Antibody Fv design against ribonuclease P protein component 1

The binder covers a pair of strands, the glycine-rich turn between them and a neighbouring loop on archaeal ribonuclease P protein component 1. This surface mixes isoleucine and phenylalanine side chains with charged groups and exposed backbone. All structures and binding effects described here come from a structure prediction model, not from experiments.

Target sequence: MITADNIVSHEFIGLHTEIIQSTNPQVVGLNGRIINETKSMFSINTEKGVKSIAKSTNSWKFSIGGKEIVIAGSKITKRPFDRIGGKA

Starting design: VH: QVQLVQSGAEVKKPGSSVKVSCKASGGGFSVVIFSWVRQAPGQGLEYLGEVVLLLGYTNYNKKFKGRVTITADKSTSTAYMELSSLRSEDTAVYYCARSSDGRDTDDGILHYWGQGTMVTVSS VL: DVVMTQSPLSLPVTLGQPASISCRSSQSLLNKYGNNKLNWFQQRPGQSPRRLIYKASNRTSGVPDRFSGSGSGTDFTLKISRVEAEDVGVYYCMQSLQDPYTFGQGTKLEIK

Backbone model:
Amino acid sequence: MITADNIVSHEFIGLHTEIIQSTNPQVVGLNGRIINETKSMFSINTEKGVKSIAKSTNSWKFSIGGKEIVIAGSKITKRPFDRIGGKA
Amino acid sequence: QVQLVQSGAEVKKPGSSVKVSCKASGGGFSVVIFSWVRQAPGQGLEYLGEVVLLLGYTNYNKKFKGRVTITADKSTSTAYMELSSLRSEDTAVYYCARSSDGRDTDDGILHYWGQGTMVTVSS
Amino acid sequence: DVVMTQSPLSLPVTLGQPASISCRSSQSLLNKYGNNKLNWFQQRPGQSPRRLIYKASNRTSGVPDRFSGSGSGTDFTLKISRVEAEDVGVYYCMQSLQDPYTFGQGTKLEIK
Repeated sequence: MITADNIVSHEFIGLHTEIIQSTNPQVVGLNGRIINETKSMFSINTEKGVKSIAKSTNSWKFSIGGKEIVIAGSKITKRPFDRIGGKA
Repeated sequence: QVQLVQSGAEVKKPGSSVKVSCKASGGGFSVVIFSWVRQAPGQGLEYLGEVVLLLGYTNYNKKFKGRVTITADKSTSTAYMELSSLRSEDTAVYYCARSSDGRDTDDGILHYWGQGTMVTVSS
Repeated sequence: DVVMTQSPLSLPVTLGQPASISCRSSQSLLNKYGNNKLNWFQQRPGQSPRRLIYKASNRTSGVPDRFSGSGSGTDFTLKISRVEAEDVGVYYCMQSLQDPYTFGQGTKLEIK
């Protein structure tokens, strides 16, 4: 069943990401391909297996269009303005 | 094939604002960067800024000091650029451009270009 | 801001002859992955710009192989091996390493 939250998480699926900063220093440098997403979590396929990691406690690096972008996880935990778009 | 179609030409008075649209068709939309570039008559190209659609991340040329706002609407596949406090030197053709699709870290930005929108600022 | 300087600014060329355009940046464009973030664009009369080259030497899909880019660090060159009539226009280099991205002044290529 597709929900609003489920539809949003498909947009991040397939992106490679790396944790640059964290409140838990043990996860810094964790990287891999995002295989699932919820409002608050990424499921990441790492070389050591699938890890479910909270978004908000981490800073995440993405590479999009040849540009590396570091973003605070709190900025991607909001219910996206997503498939409905902004008010235009 | 990706196509970018921009809104029509505008004539504006100094001190007003203009909002130019750029509708994308014929390709993926979700993991792309939209950029805006302008060209004054007889002059070269000047980068205004960009939006990374998936993340809502924006980056603006500081020369414009908060006069430029770049947004996008995923539901209509449309990017927007708004320039406020217009002056005569803002008279230019404004281009939108888009990156290649998806997760290709090697291909980079400004791959597809719109037809341009002439904005004329005169009293 | 990174300053991009092109030479020449005007380039008259005989049909069928080679052309070469130089671009110099005020600082290195080499990123930490070993890629030069230097791009070349062509703007034909009355048209939108078209990207020819990215990462200094990679040809954009659909661009004829008579166009080639080379260089590293601060010095870059766009070459056209045999100029054709449709190559008339203005050529711009652009750095995409550091915000804001900046263009060179342009080189106007004309058939003499």

Numbering runs sequentially along each chain and follows no antibody scheme. Binder residues are marked heavy-chain or light-chain, and unmarked residues belong to the target. At the start, heavy-chain Leu55 in CDR-H2 rests on Phe12, Phe62, Ile64, Ile69 and Ile71, while heavy-chain Glu50 and light-chain Asp99 form salt bridges with Lys67. Each trial is made from, and compared with, the parent, meaning the best design so far.

Trial 1, heavy-chain L54V with light-chain Y33N, is predicted to be neutral, and the parent stays. In CDR-H2, valine lies against Glu11 and Phe12 as leucine does. In CDR-L1, asparagine gives up the tyrosine's hydrogen bond to Glu68 and only grazes that residue, so the bond appears dispensable in this combination.

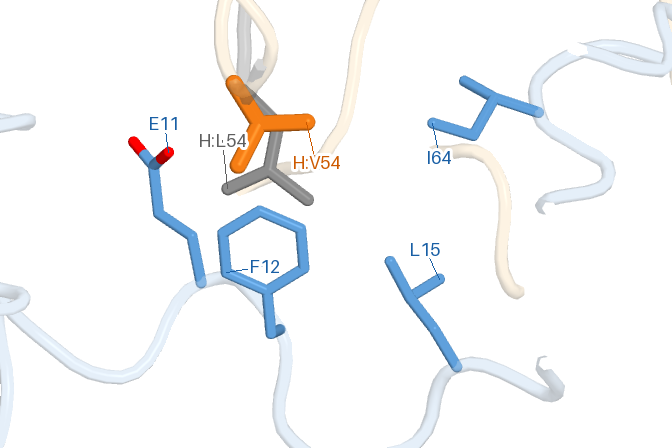
Heavy-chain L54V beside Glu11, Phe12, Leu15 and Ile64, with the old side chain gray, the new one orange and target residues blue. These views use one predicted model apiece and draw its polar contacts as dashes; the text goes by what most predictions agree on, which may be fewer bonds.

Trial 2 makes heavy-chain L53H, and the modelled interface improves greatly. This CDR-H2 leucine has no stable contact with the target, whereas histidine hydrogen-bonds to the Gly86 backbone and lies against Gly86, Lys87 and Ala88. A polar ring plausibly suits the exposed backbone of the target's C-terminal tail, to which a leucine side chain cannot hydrogen-bond. This design becomes the parent.

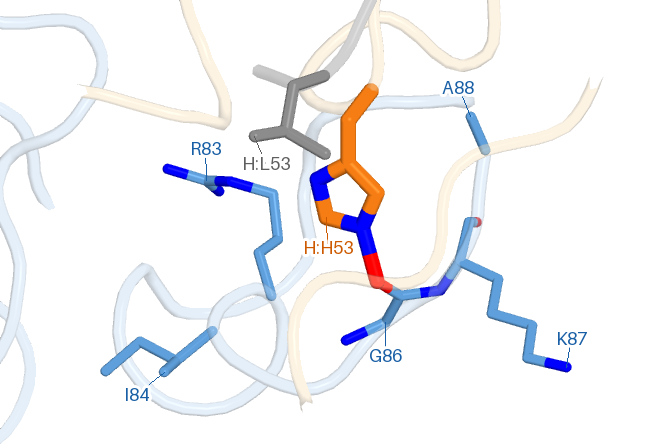
Heavy-chain L53H with target Gly86, Lys87 and Ala88.

Trial 3, heavy-chain D101H/D106S/G108D, is predicted to be very harmful. These CDR-H3 positions make at most glancing contact before or after. The binder shifts, and CDR-H2 loses packing against Phe12, Phe62 and Lys87. Rearranging the loop's charges may disturb its fit, but no single edit can be blamed.

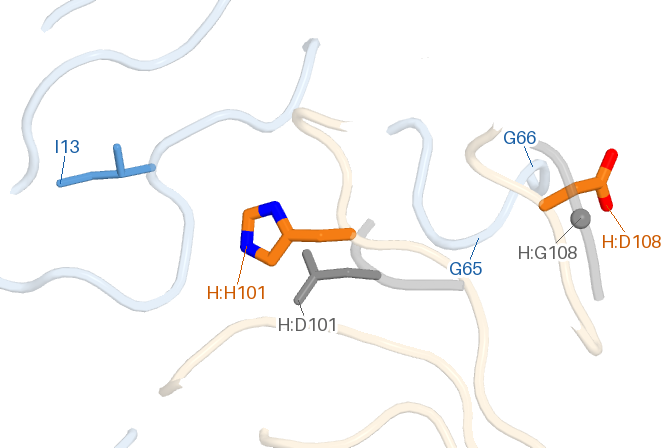
Heavy-chain G108D and D101H with target Ile13, Gly65 and Gly66.

With heavy-chain V31S/H53W in trial 4, the design is far less likely to bind, by the model. The CDR-H1 serine meets Leu15, where valine only skims Glu11 and Ile64, but tryptophan keeps none of the histidine's contacts with the tail. In the altered pose, heavy-chain Leu55 leaves Phe12, Phe62 and Ile64, a probably costly loss of hydrophobic burial.

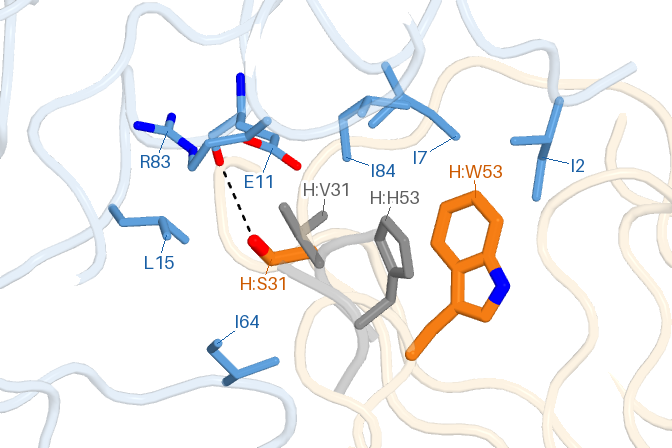
Heavy-chain H53W and V31S with target Glu11, Leu15, Ile64, Arg83 and Ile84.

Trial 5 makes heavy-chain I109G, and the modelled interaction gets weaker. Both residues merely brush Gly65 from CDR-H3, yet CDR-H2 loses packing against Phe12, Ile64 and Lys87. The effect seems indirect, perhaps because the isoleucine supports the loop arrangement in this parent.

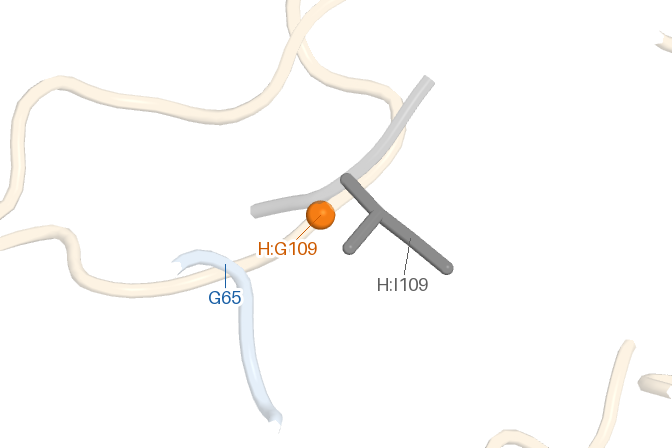
Heavy-chain I109G beside target Gly65.

Trial 6, heavy-chain R103Q/D107G with light-chain D99E, is predicted to be deleterious. In CDR-H3, glutamine keeps the arginine's hydrogen bond to the Ile13 backbone but drops that to Glu11, and glycine loses the aspartate's packing against Gly66. The CDR-L3 glutamate preserves the Lys67 salt bridge. The pose changes, possibly reflecting a looser grip by CDR-H3.

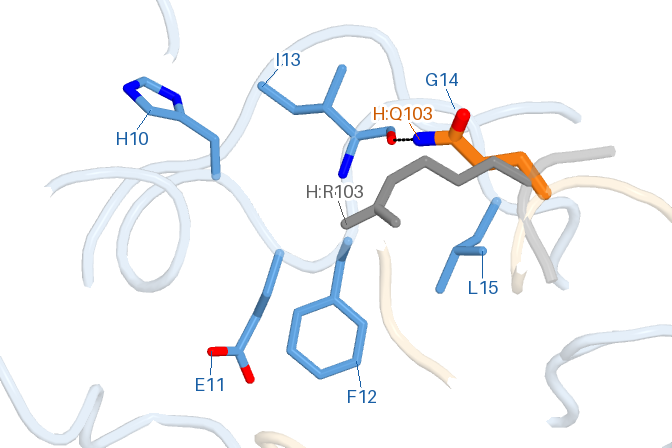
Heavy-chain R103Q with target Glu11, Ile13 and Gly14.

In trial 7, heavy-chain G108D is made alone, and the modelled interface deteriorates sharply. Glycine skims Gly65, and aspartate makes only light contact with Gly65 and Gly66. Heavy-chain Arg103 gains a backbone hydrogen bond with Arg33, but CDR-H2 loses contacts with Phe12, Ile64 and Lys87. This parent's CDR-H3 may need the conformational freedom of glycine.

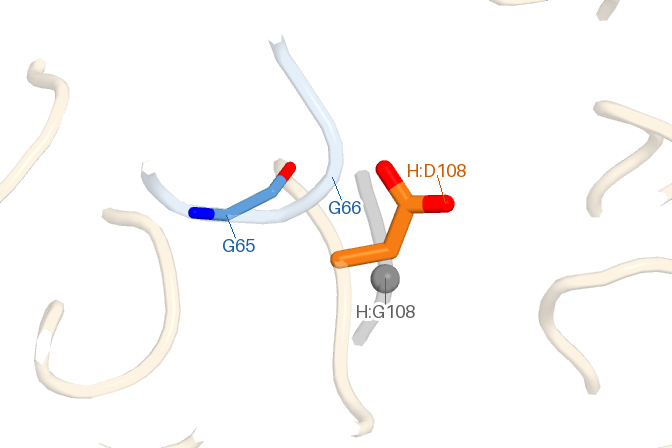
Heavy-chain G108D beside target Gly65 and Gly66.

Trial 8, heavy-chain Y57N/G102E/G108H, is predicted to be strongly deleterious. The CDR-H2 tyrosine spans Lys67 and Ile69, while the shorter asparagine reaches only Ile69. Neither CDR-H3 replacement retains the light contacts of the glycines. The binder moves, and Lys67 also loses its packing with heavy-chain Ile33 and heavy-chain Glu50.

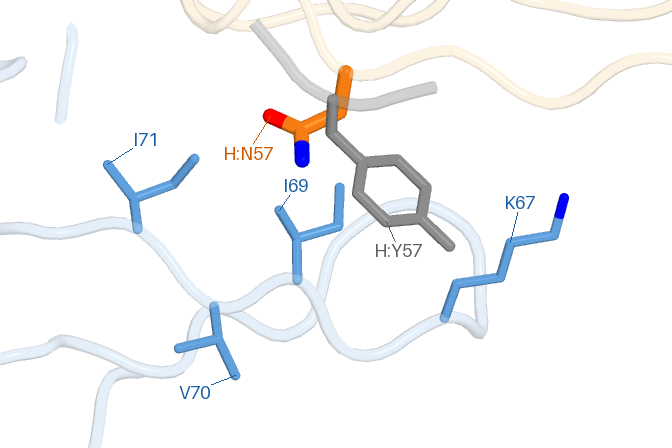
Heavy-chain Y57N with target Lys67, Ile69, Val70 and Ile71.

Trial 9 makes heavy-chain Y57F, and the modelled interaction gets much weaker. The ring leaves Lys67 and Ile69 and only grazes Ile71 as the binder repositions. Since the edit removes just a hydroxyl, that group seems to matter, although the tyrosine shows no hydrogen bond to the target that would explain why.

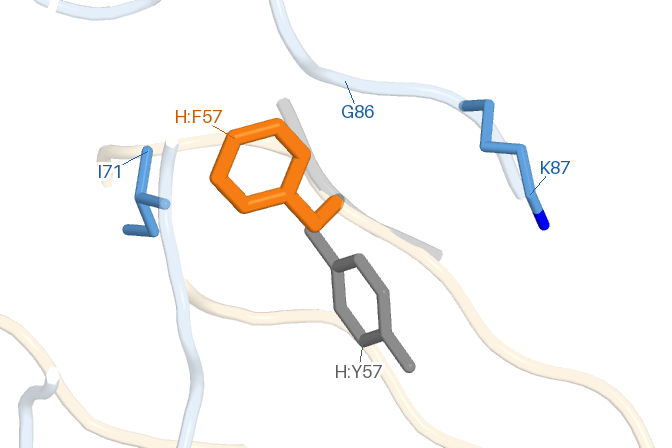
Heavy-chain Y57F with target Ile71, Gly86 and Lys87, the old binder laid onto the new pose.

Heavy-chain S30G/D101G/G108S, in trial 10, leaves the design much less likely to bind, by the model. Contacts at the edited sites stay faint or absent, so they do not explain the result. The pose shifts, with packing lost at Phe12, Lys67 and Lys87. Adding and removing glycines may reshape CDR-H1 and CDR-H3.

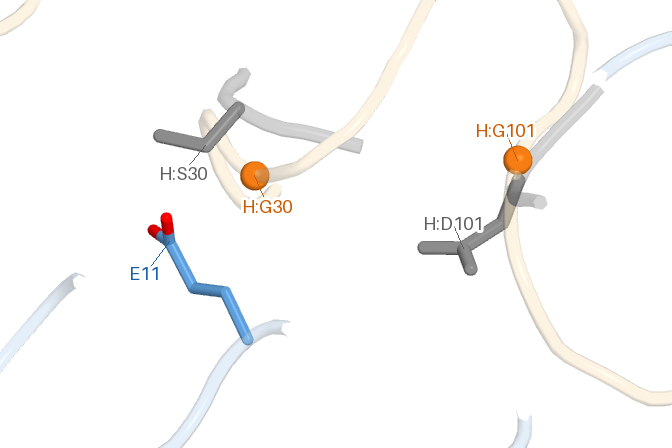
Heavy-chain S30G and D101G with target Glu11, the old binder laid onto the new pose.

Trial 11, heavy-chain I33Y/D107S/G108N, is predicted to be harmful. The CDR-H1 tyrosine keeps the isoleucine's contacts with Ile64 and Lys67, adds Gly65 and Ile69, and hydrogen-bonds to the Ile64 backbone. The serine forms a backbone hydrogen bond with Gly66, while the asparagine stays peripheral. However, heavy-chain Glu50 and heavy-chain Tyr57 stop packing against Lys67, suggesting that the new contacts displace more useful ones.

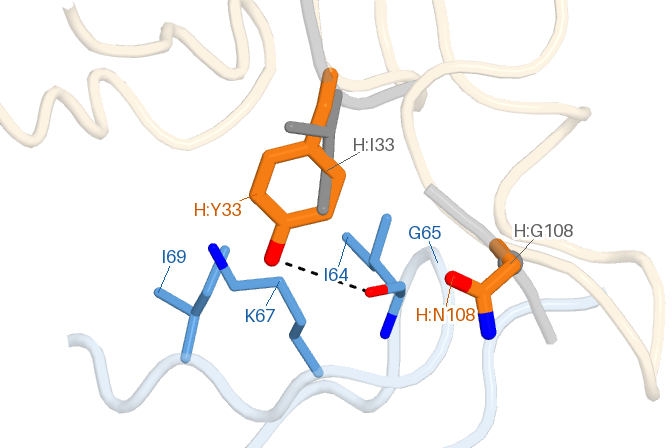
Heavy-chain I33Y and G108N with target Ile64, Gly65, Lys67 and Ile69.

Trial 12, heavy-chain V31T/S100A/G108D, is predicted to be beneficial. Threonine settles against Leu15 in place of valine's faint contacts, alanine comes just within reach of Gly65, and aspartate skims the turn. Elsewhere in CDR-H3, heavy-chain Arg103 and heavy-chain Thr105 gain hydrogen bonds with Arg33, and heavy-chain Ile109 bonds backbone to backbone with Gly65. Because the aspartate alone is predicted to be very harmful, its companions apparently accommodate or offset it. All three edits pass into the new parent.

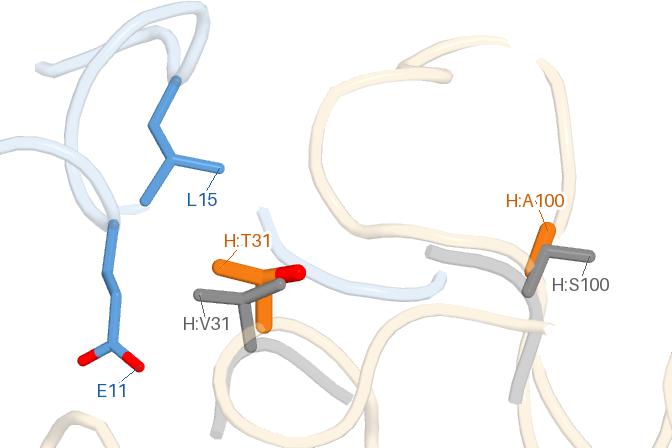
Heavy-chain V31T and S100A with target Glu11 and Leu15.

With heavy-chain V32S/I33P/T105D in trial 13, the modelled interface deteriorates. Serine loses a faint contact with Ile64, proline holds Ile64 but releases Gly65 and Lys67, and aspartate loses the threonine's hydrogen bond to Arg33 despite its complementary charge. Hydrogen bonds to the Gly65 and Gly66 backbone also disappear, pointing to a poorer fit around the turn.

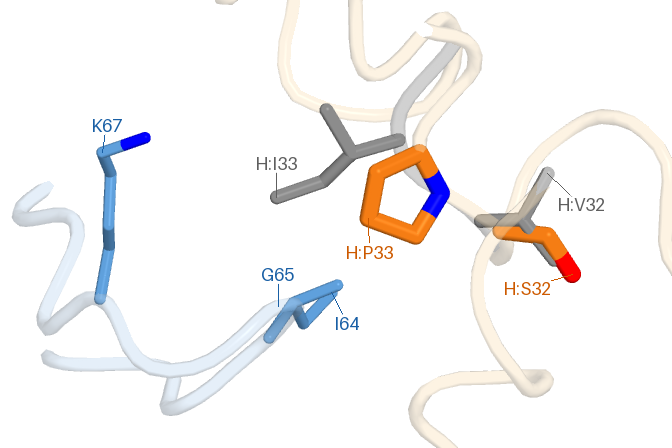
Heavy-chain I33P and V32S with target Ile64, Gly65 and Lys67.

Trial 14, heavy-chain H53F, is predicted to be very harmful. In this parent the histidine only brushes Arg79, and phenylalanine finds no lasting partner, so direct contacts explain little. The binder shifts, taking heavy-chain Leu55 off Phe62 and heavy-chain Tyr57 off Lys67. As leucine and tryptophan also fare much worse than histidine, its small polar ring may help position CDR-H2 even without holding the tail.

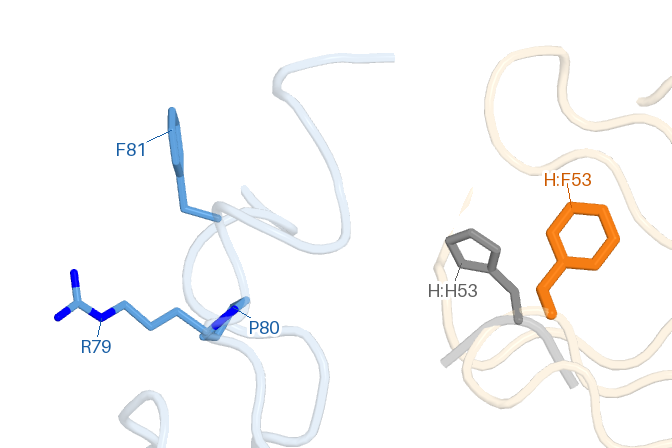
Heavy-chain H53F with target Arg79, Pro80 and Phe81.

Trial 15 makes heavy-chain I33L/I109G, and the modelled interaction gets stronger. Leucine keeps the contacts with Ile64, Gly65 and Lys67, and glycine keeps the backbone hydrogen bond with Gly65, which needs no side chain. Heavy-chain Val52 gains packing against Ile64 and Ile69, while heavy-chain Arg103 trades its hydrogen bonds to Glu11 and Ile13 for contact with Leu15. The contrast with trial 5 could arise from the leucine or from the changed parent. Both edits are carried forward.

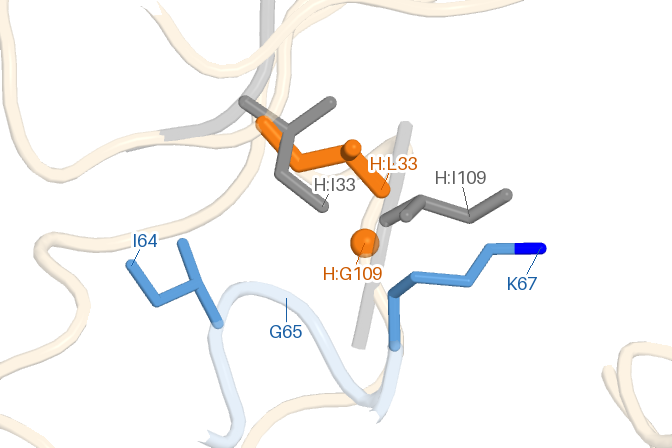
Heavy-chain I33L and I109G with target Ile64, Gly65 and Lys67.

Trial 16, heavy-chain L33H/L55N with light-chain K37L, is far less likely to bind, by the model. The binder cannot be placed reliably, so its new contacts are unknown. The edits put polar groups where leucines cover Ile64 and its neighbours, and remove the CDR-L1 lysine that hydrogen-bonds to the Gly66 backbone. Any of these could contribute.

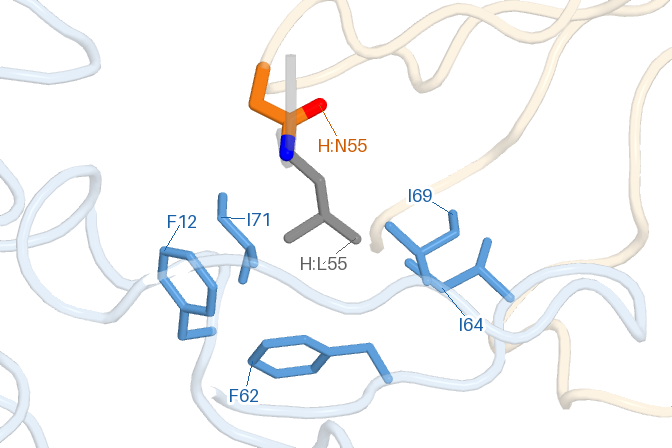
Heavy-chain L55N with target Phe12, Phe62, Ile64, Ile69 and Ile71, the variant laid onto the earlier design's pose.

The best design overall comes from trial 15 and carries heavy-chain V31T/I33L/L53H/S100A/G108D/I109G. Its interface is predicted with confidence, and by the model it is far more likely to bind than the starting design.

Final design: VH: QVQLVQSGAEVKKPGSSVKVSCKASGGGFSTVLFSWVRQAPGQGLEYLGEVVHLLGYTNYNKKFKGRVTITADKSTSTAYMELSSLRSEDTAVYYCARSADGRDTDDDGLHYWGQGTMVTVSS VL: DVVMTQSPLSLPVTLGQPASISCRSSQSLLNKYGNNKLNWFQQRPGQSPRRLIYKASNRTSGVPDRFSGSGSGTDFTLKISRVEAEDVGVYYCMQSLQDPYTFGQGTKLEIK

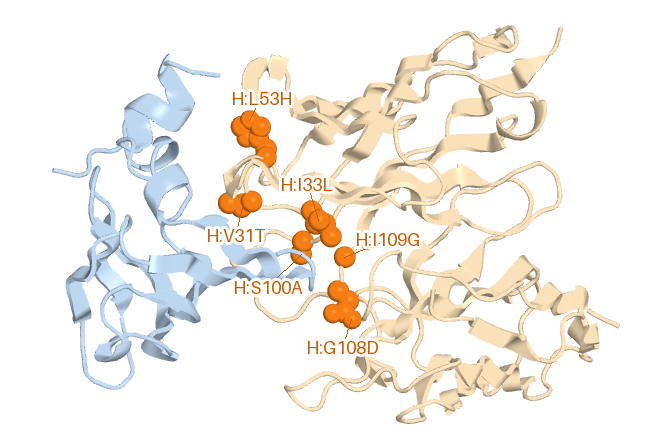
The final complex, with the target pale blue, the binder pale orange and side chains that differ from the start as orange spheres.

On this target, the predictions favor aliphatic side chains over the hydrophobic patch. Heavy-chain Leu55 spans Phe12, Phe62, Ile64, Ile69 and Ile71, supported by heavy-chain Leu33, heavy-chain Val52 and heavy-chain Leu54. They also favor enclosing Lys67 with acids and tyrosines: heavy-chain Glu50, light-chain Asp99, heavy-chain Tyr57 and light-chain Tyr101. The Gly65 and Gly66 turn is met by hydrogen bonds from the CDR-H3 backbone and light-chain Lys37, while small polar residues at heavy-chain positions 30 and 31 meet Glu11 and Leu15.

The predictions favor histidine over hydrophobic residues at heavy-chain position 53, and tyrosine over phenylalanine at heavy-chain position 57. They disfavor combinations that make the hydrophobic contact surface polar or loosen the hold on the turn. Heavy-chain G108D and heavy-chain I109G are best not transferred singly, since each is predicted to be harmful when tried alone and is favored only alongside other edits.